Interviewer: This site on a DUF2155 domain-containing protein from Alphaproteobacteria mixes an exposed strand, greasy side chains and charged loops. How can a 66-residue minibinder satisfy them all?

The target is MTFDSLLSNEIIKGEGIVLRVLNKITTQKVYIVMPLSQKLELDNSEIIIYSCLRIENEGIPDEIALMKHTRRNENKSKDFLGWIFRSSKYLNSPTNPIFDFKLEECLIKDPIFMKELRTYQK

The starting binder is DSKYAIIVIIFYFRNPNGKSPNRKIIIKRPTPDKVIETEIDANDYSDKEVFEIAQEYIEKDEKELQ

Predicted structure:
């Protein structure tokens, strides 16, 4: 381990994401598996994930995703563009009255190669 | 019983034809013995329609678990 390694984590760039979408009204969940830059439309909302990074350290790795969330027919000042964290679903997330978005996993490989989906547990 | 509730996954694939992305709806139904998996080809559906189909499956499953 060098001085630079002590001051920074190794960052691995992913090619896709698993995003958990919770309907807060019904408590129903759907998992979205998609490549980066894929536009996801929900009701009158649009979501795009521009980046999904795995941050390696000596402990349990964390993951972050650069998310854009917009709602149709709303003031652009309410657009969200920010990093969301796998370790905390509420630390930094867009405001949506119906849906809660959680980074479930960064996909290191293009999801076209992931036809066998893992079972997600609560 | 959330232990046996279905798990709904919407899988997006790149579409080399330049149209809407290819999509599959994957329904995993856990049972005490195994996980039963159903795949639904959703290439011709909009995102709205795909989510509506997913919700219909979840609602049906919730009624069966009552």
């Amino acid at each position: 381990m060098t001085f630079d390694s002590l001051l920074s984590n190794e960052i691995i760039k992913g090619e896709g994401i698993v995003l958990r979408v919770l309907n807060k009204i019904t408590t129903q969940k759907v998992y979205i598996v998609m490549p980066l830059s894929q536009k996801l439309e929900l009701d009158n909302s649009e979501i795009i994930i521009y980046s999904c990074l795995r941050i390696e350290n000596e402990g349990i790795p964390d993951e972050i995703a650069l998310m854009k969330h917009t709602r149709r027919n709303e003031n652009k000042s309410k657009d969200f563009l920010g990093w969301i964290f796998r370790s905390s679903k509420y630390l930094n997330s867009p405001t949506n009255p119906i849906f809660d978005f959680k980074l479930e996993e960064c996909l290191i490989k293009d999801p076209i190669f992931m036809k066998e989906l893992r079972t997600y547990q609560k | 019983d959330s232990k046996y509730a279905i798990i709904v996954i919407i899988f997006y694939f790149r579409n080399p034809n330049g149209k809407s992305p290819n999509r599959k709806i994957i329904i995993k139904r856990p049972t005490p013995d195994k996980v039963i998996e159903t795949e639904i080809d959703a290439n011709d559906y909009s995102d709205k329609e795909v989510f509506e189909i997913a919700q219909e499956y979840i609602e049906k499953d919730e009624k069966e678990l009552q």

Designer: Every structure and binding effect here is predicted; none is measured. Initially, the binder's first strand pairs with target Y31 and V33, its helix covers target V30, I32, L40 and L42, and its R14 forms a salt bridge with target D110.

Interviewer: What does I7M+D47N do?

Designer: Predicted binding is far weaker, with no reliable pose. Binder I7 originally rests on target Y31 and T119, while helix residue D47 hydrogen-bonds to the backbone of target E41. Either mutation could be responsible.

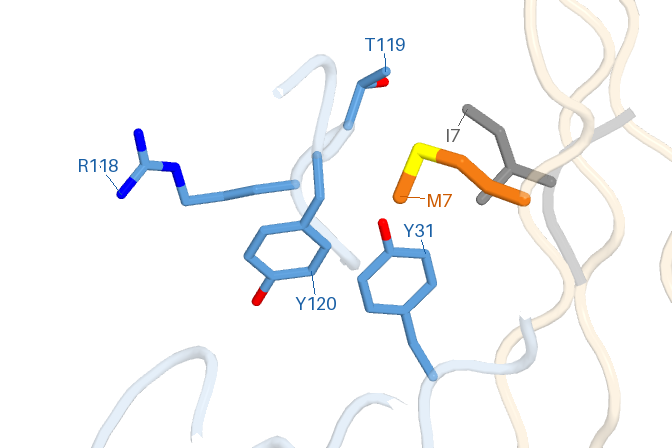
I7M near target Y31 and T119, with the old side chain gray, the new one orange and target residues blue. In every panel, a dashed line is a polar contact in that particular model; the description keeps to bonds found in a majority of the models.

Interviewer: And I7E?

Designer: Predicted affinity is higher, making this the best design so far. The glutamate keeps isoleucine's contacts and hydrogen-bonds to the backbone of target Y120 and Q121. Its carboxylate probably secures the target's tail as a hydrocarbon cannot.

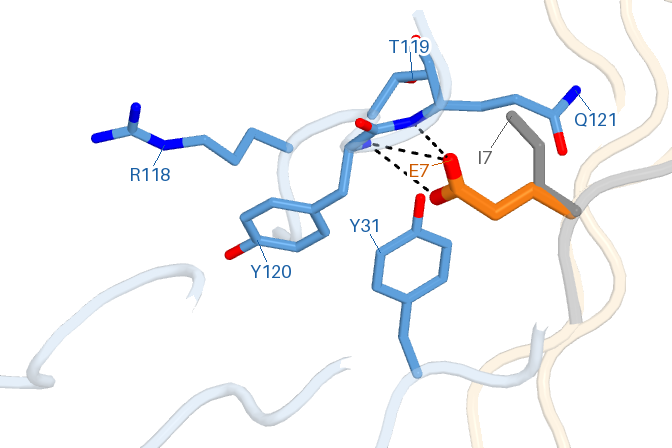
I7E with target Y31, T119, Y120 and Q121.

Interviewer: What about E7P+F51W+Q55V?

Designer: The modelled interface deteriorates sharply, leaving no credible pose. Proline removes the carboxylate and suits strands poorly. On the binder's helix, tryptophan may crowd target I32, L40 and L42, where F51 sits, while Q55 only grazes the target to begin with. Their effects are inseparable.

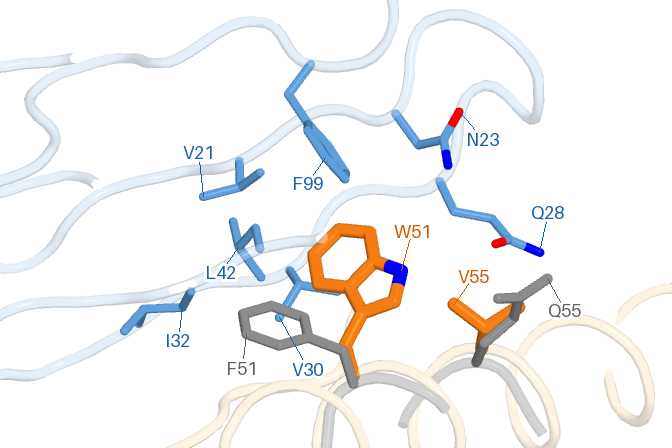
F51W and Q55V near target Q28, I32 and L42.

Interviewer: How does I6Q+E7R+V35R fare?

Designer: Predicted affinity is much lower, again without a dependable pose. Binder I6 and V35 have little or no target contact, so reversing the charge at position 7 is a plausible, unproven cause.

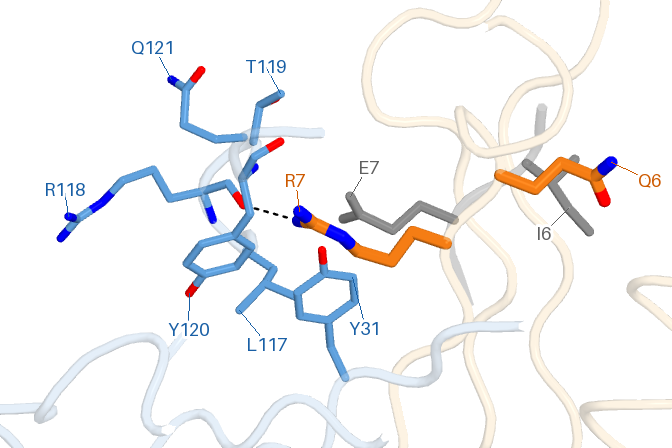
E7R and I6Q near target Y31, Y120 and Q121.

Interviewer: What happens with P21L?

Designer: Predicted binding is weaker. The binder's loop proline lies against target Q38, which leucine scarcely reaches. The rigid ring may help shape that loop.

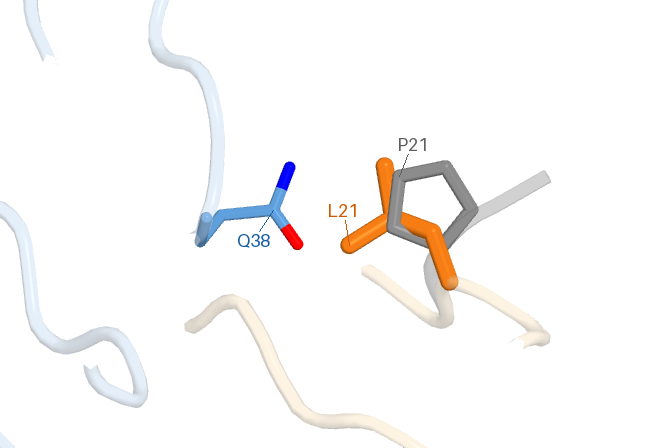
P21L beside target Q38.

Interviewer: And F11Y+Y12I+K60E?

Designer: The modelled interface improves, and all three carry forward. On the binder's strand, Y11 keeps target V33 and L117 but loses P111 and M114. I12 keeps target I32, M34 and Q38 but loses L40, and position 60 stays clear of the target. Binder D47 no longer sits close to target E41's like charge, which may help, but no single mutation can be credited.

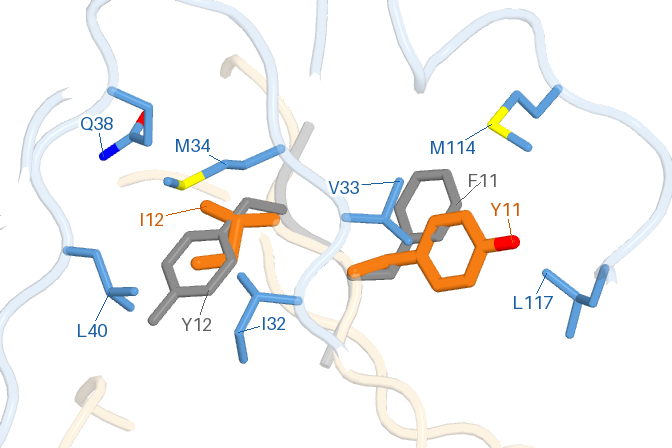
Y12I and F11Y with target I32, V33, M34 and L117.

Interviewer: What does Q55M change?

Designer: Predicted affinity is essentially unchanged, so Q55 stays. Methionine extends from the helix onto target Q28 and V30, but binder F51 loses target L40, perhaps cancelling the gain.

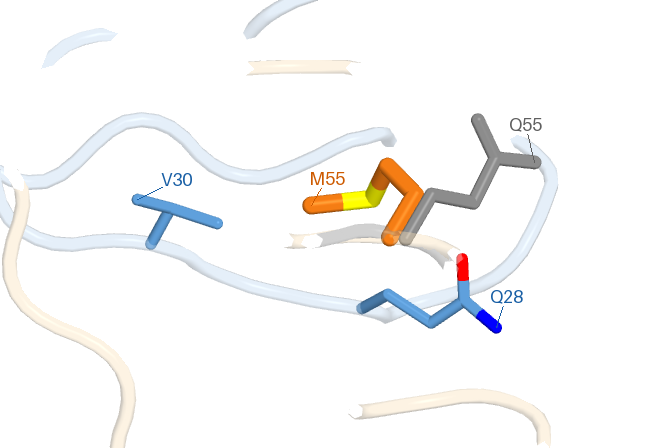
Q55M beside target Q28 and V30.

Interviewer: And I12F?

Designer: Predicted binding is much weaker. Phenylalanine keeps the strand pairing but trades target M34 and Q38 for L40, and binder D47 again approaches target E41's negative charge. The ring may shift the neighbouring contacts unfavourably.

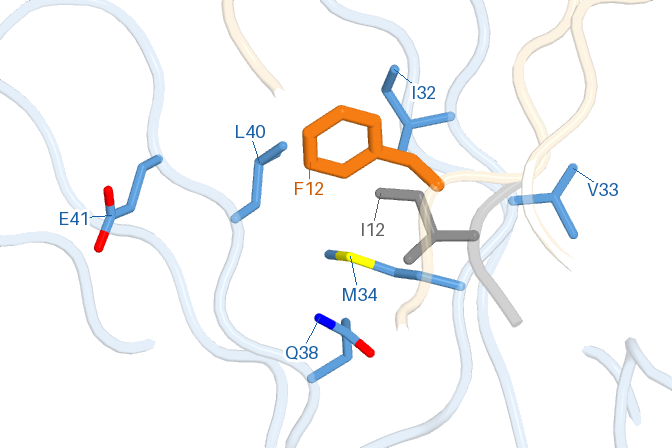
I12F among target I32, M34, Q38 and L40.

Interviewer: What about N15D+I25V?

Designer: The modelled interface deteriorates badly. Neither original binder residue steadily touches the target, and D15 even adds a backbone hydrogen bond with target Q38. The contacts don't explain it.

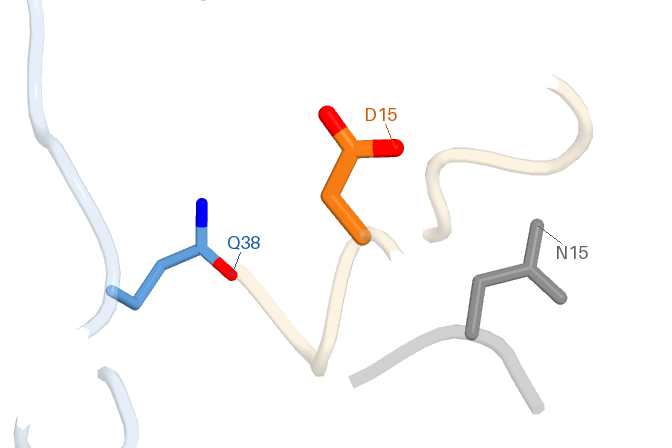
N15D near target Q38, with the old binder overlaid on the new pose.

Interviewer: How does I12V compare?

Designer: Predicted affinity is lower. Valine keeps the strand pairing and target M34 and Q38, but no longer reaches target I32. Isoleucine's extra carbon seems to fill useful space.

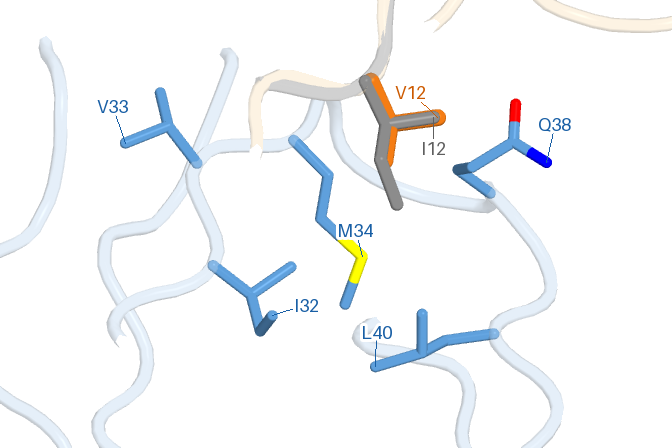
I12V with target I32, M34 and Q38.

Interviewer: And K48W+E59R?

Designer: Predicted binding is stronger, so this candidate becomes the best design so far. Where the helix lysine only brushes target E41, tryptophan lies against target L42, D43 and F99, and its backbone hydrogen-bonds with E41's. Binder F51 gains target V21 and F99 while losing L40. Position 59 skims target Q28 either way, so burying the indole is the likelier cause, though it isn't isolated.

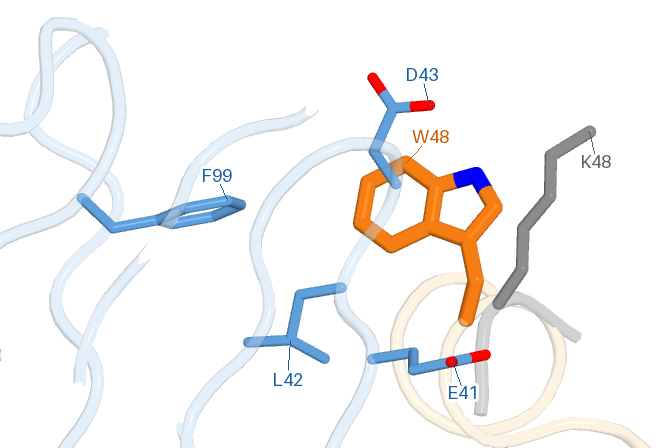
K48W with target E41, L42, D43 and F99.

Interviewer: What does P30D do?

Designer: Predicted affinity is far lower. This second-strand proline has no steady target contact, and aspartate only grazes target T119. Despite gains elsewhere, binder P21, I26 and A54 lose their packing on target Q38, L117 and V30, respectively. Perhaps proline supports the binder's shape.

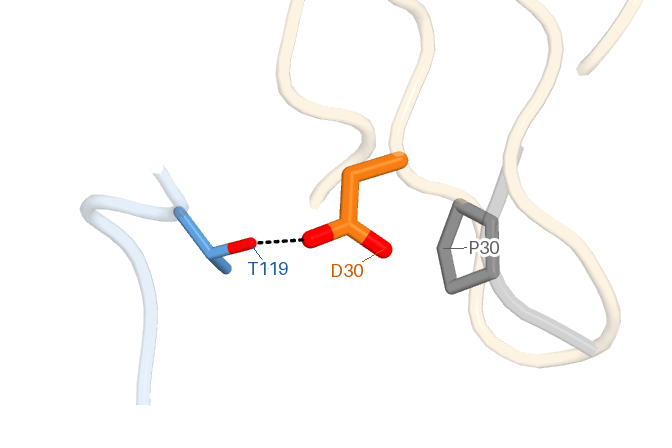
P30D near target T119, with the old binder overlaid on the new pose.

Interviewer: What about I9L+E62D?

Designer: Predicted binding holds about level, and neither is kept. Binder L9 adds target V33 and Y120 to the Y31 contact, while position 62 remains peripheral. However, binder I26 and K28 lose their packing on target L117, possibly offsetting that.

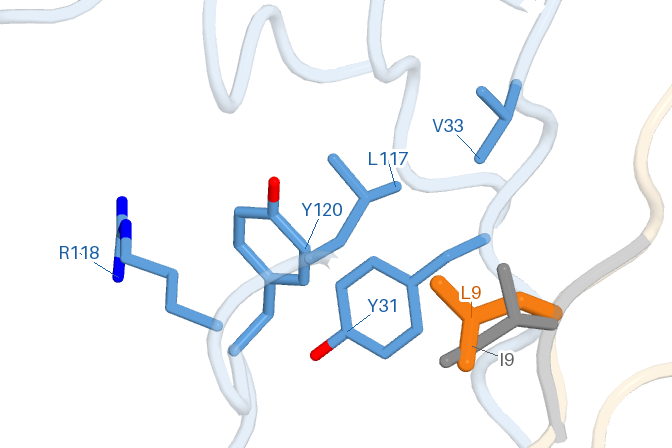
I9L with target Y31, V33 and Y120.

Interviewer: And I12A+R14K?

Designer: The modelled interface deteriorates. Alanine keeps the strand pairing but offers little to bury. Lysine finds hydrogen bonds with target Q38 and K39, yet loses arginine's salt bridge to target D110 and its contacts with P35 and L36. Either change could matter.

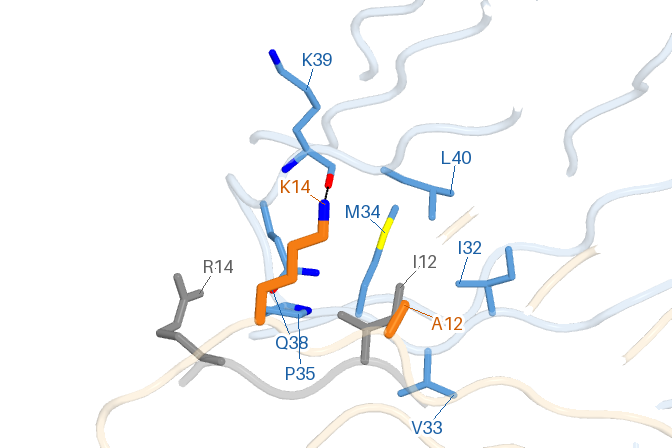
I12A and R14K with target V33, P35, Q38 and K39.

Interviewer: How does K28E+F51H+I58M fare?

Designer: Predicted binding is far weaker. Binder K28 hydrogen-bonds along target L117, R118 and T119, whereas glutamate hardly touches R118, and backbone carbonyls would favour lysine's positive charge. The more polar H51 loses target I32, while binder M58 adds target K29. The two losses are plausible joint causes.

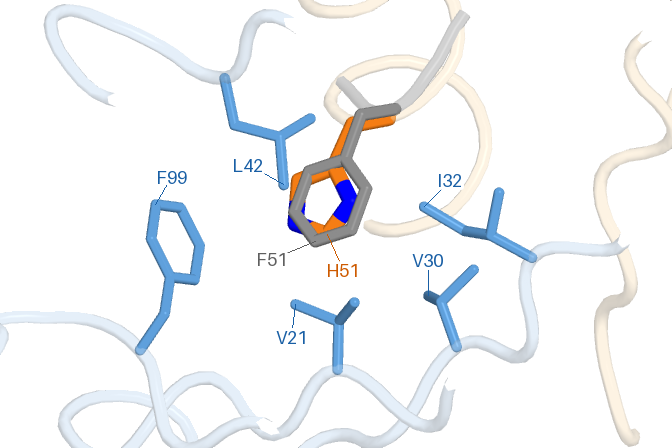
F51H among target V21, V30, I32, L42 and F99.

Interviewer: And D47A?

Designer: Predicted affinity is much lower. Aspartate rests against target L40 and E41 and hydrogen-bonds to E41's backbone, while alanine barely reaches either. That bond probably anchors the binder's helix, despite the acidic neighbour.

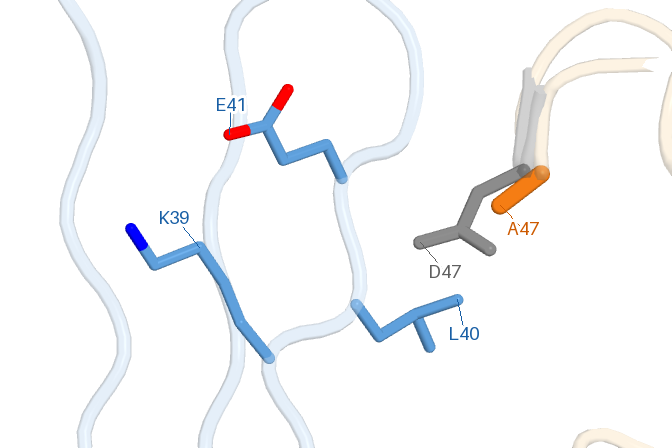
D47A beside target L40 and E41.

Interviewer: What about E7N+R14L+F51Y?

Designer: The modelled interface deteriorates severely. Binder N7 lets go of the target's tail, L14 forfeits the salt bridge to target D110, and Y51 loses target V21 and I32. Three regions suffer together, so their shares are unknown.

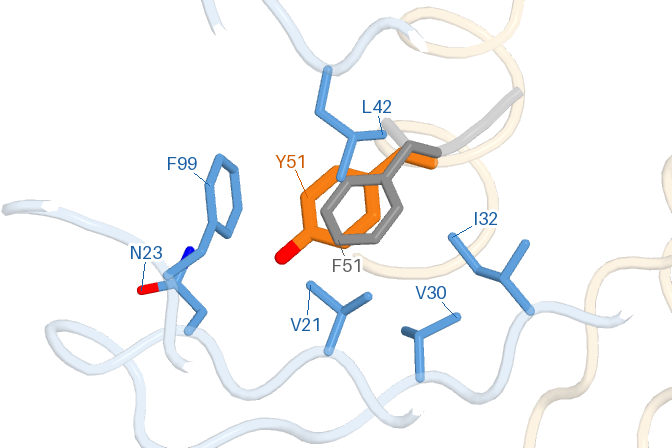
F51Y among target V21, V30, I32, L42 and F99.

Interviewer: Which design comes out best overall?

Designer: The one carrying I7E+F11Y+Y12I+K48W+E59R+K60E. Its predicted binding is far stronger than the starting binder's, with a confidently modelled interface.

Its sequence is DSKYAIEVIIYIFRNPNGKSPNRKIIIKRPTPDKVIETEIDANDYSDWEVFEIAQEYIREDEKELQ

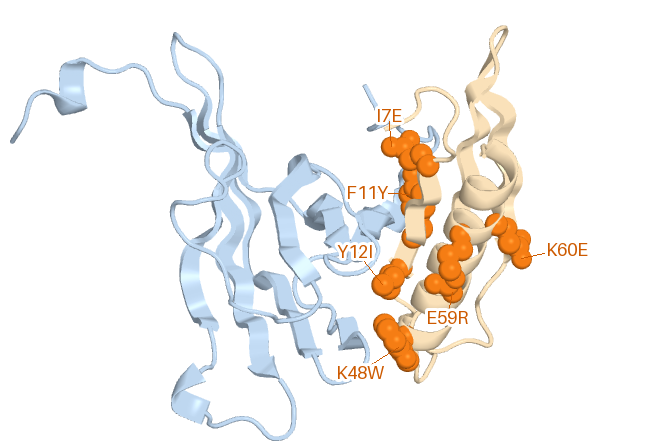
The final complex, with the target pale blue, the binder pale orange and changed side chains as orange spheres.

Interviewer: So what does this target want from a binder?

Designer: The predictions favour a strand paired with target Y31 and V33, flanked by side chains that hydrogen-bond to target backbone. Binder E7 holds target Y120 and Q121, and binder D47 holds target E41; both have support from single mutations. Isoleucine suits binder position 12 better than valine or phenylalanine.

With evidence only from combined mutations, they also favour aromatic W48 and F51 on the binder's helix, covering the hydrophobic patch around target L42 and F99. The same caveat applies to binder R14 facing target D110 and binder K28 along the target's tail.

They argue against stripping away those charged groups, putting a more polar ring at binder position 51, or assuming that binder P21 and P30 are dispensable. Extra contacts, as at binder positions 9 and 55, bring no predicted benefit in candidates that also lose contacts elsewhere.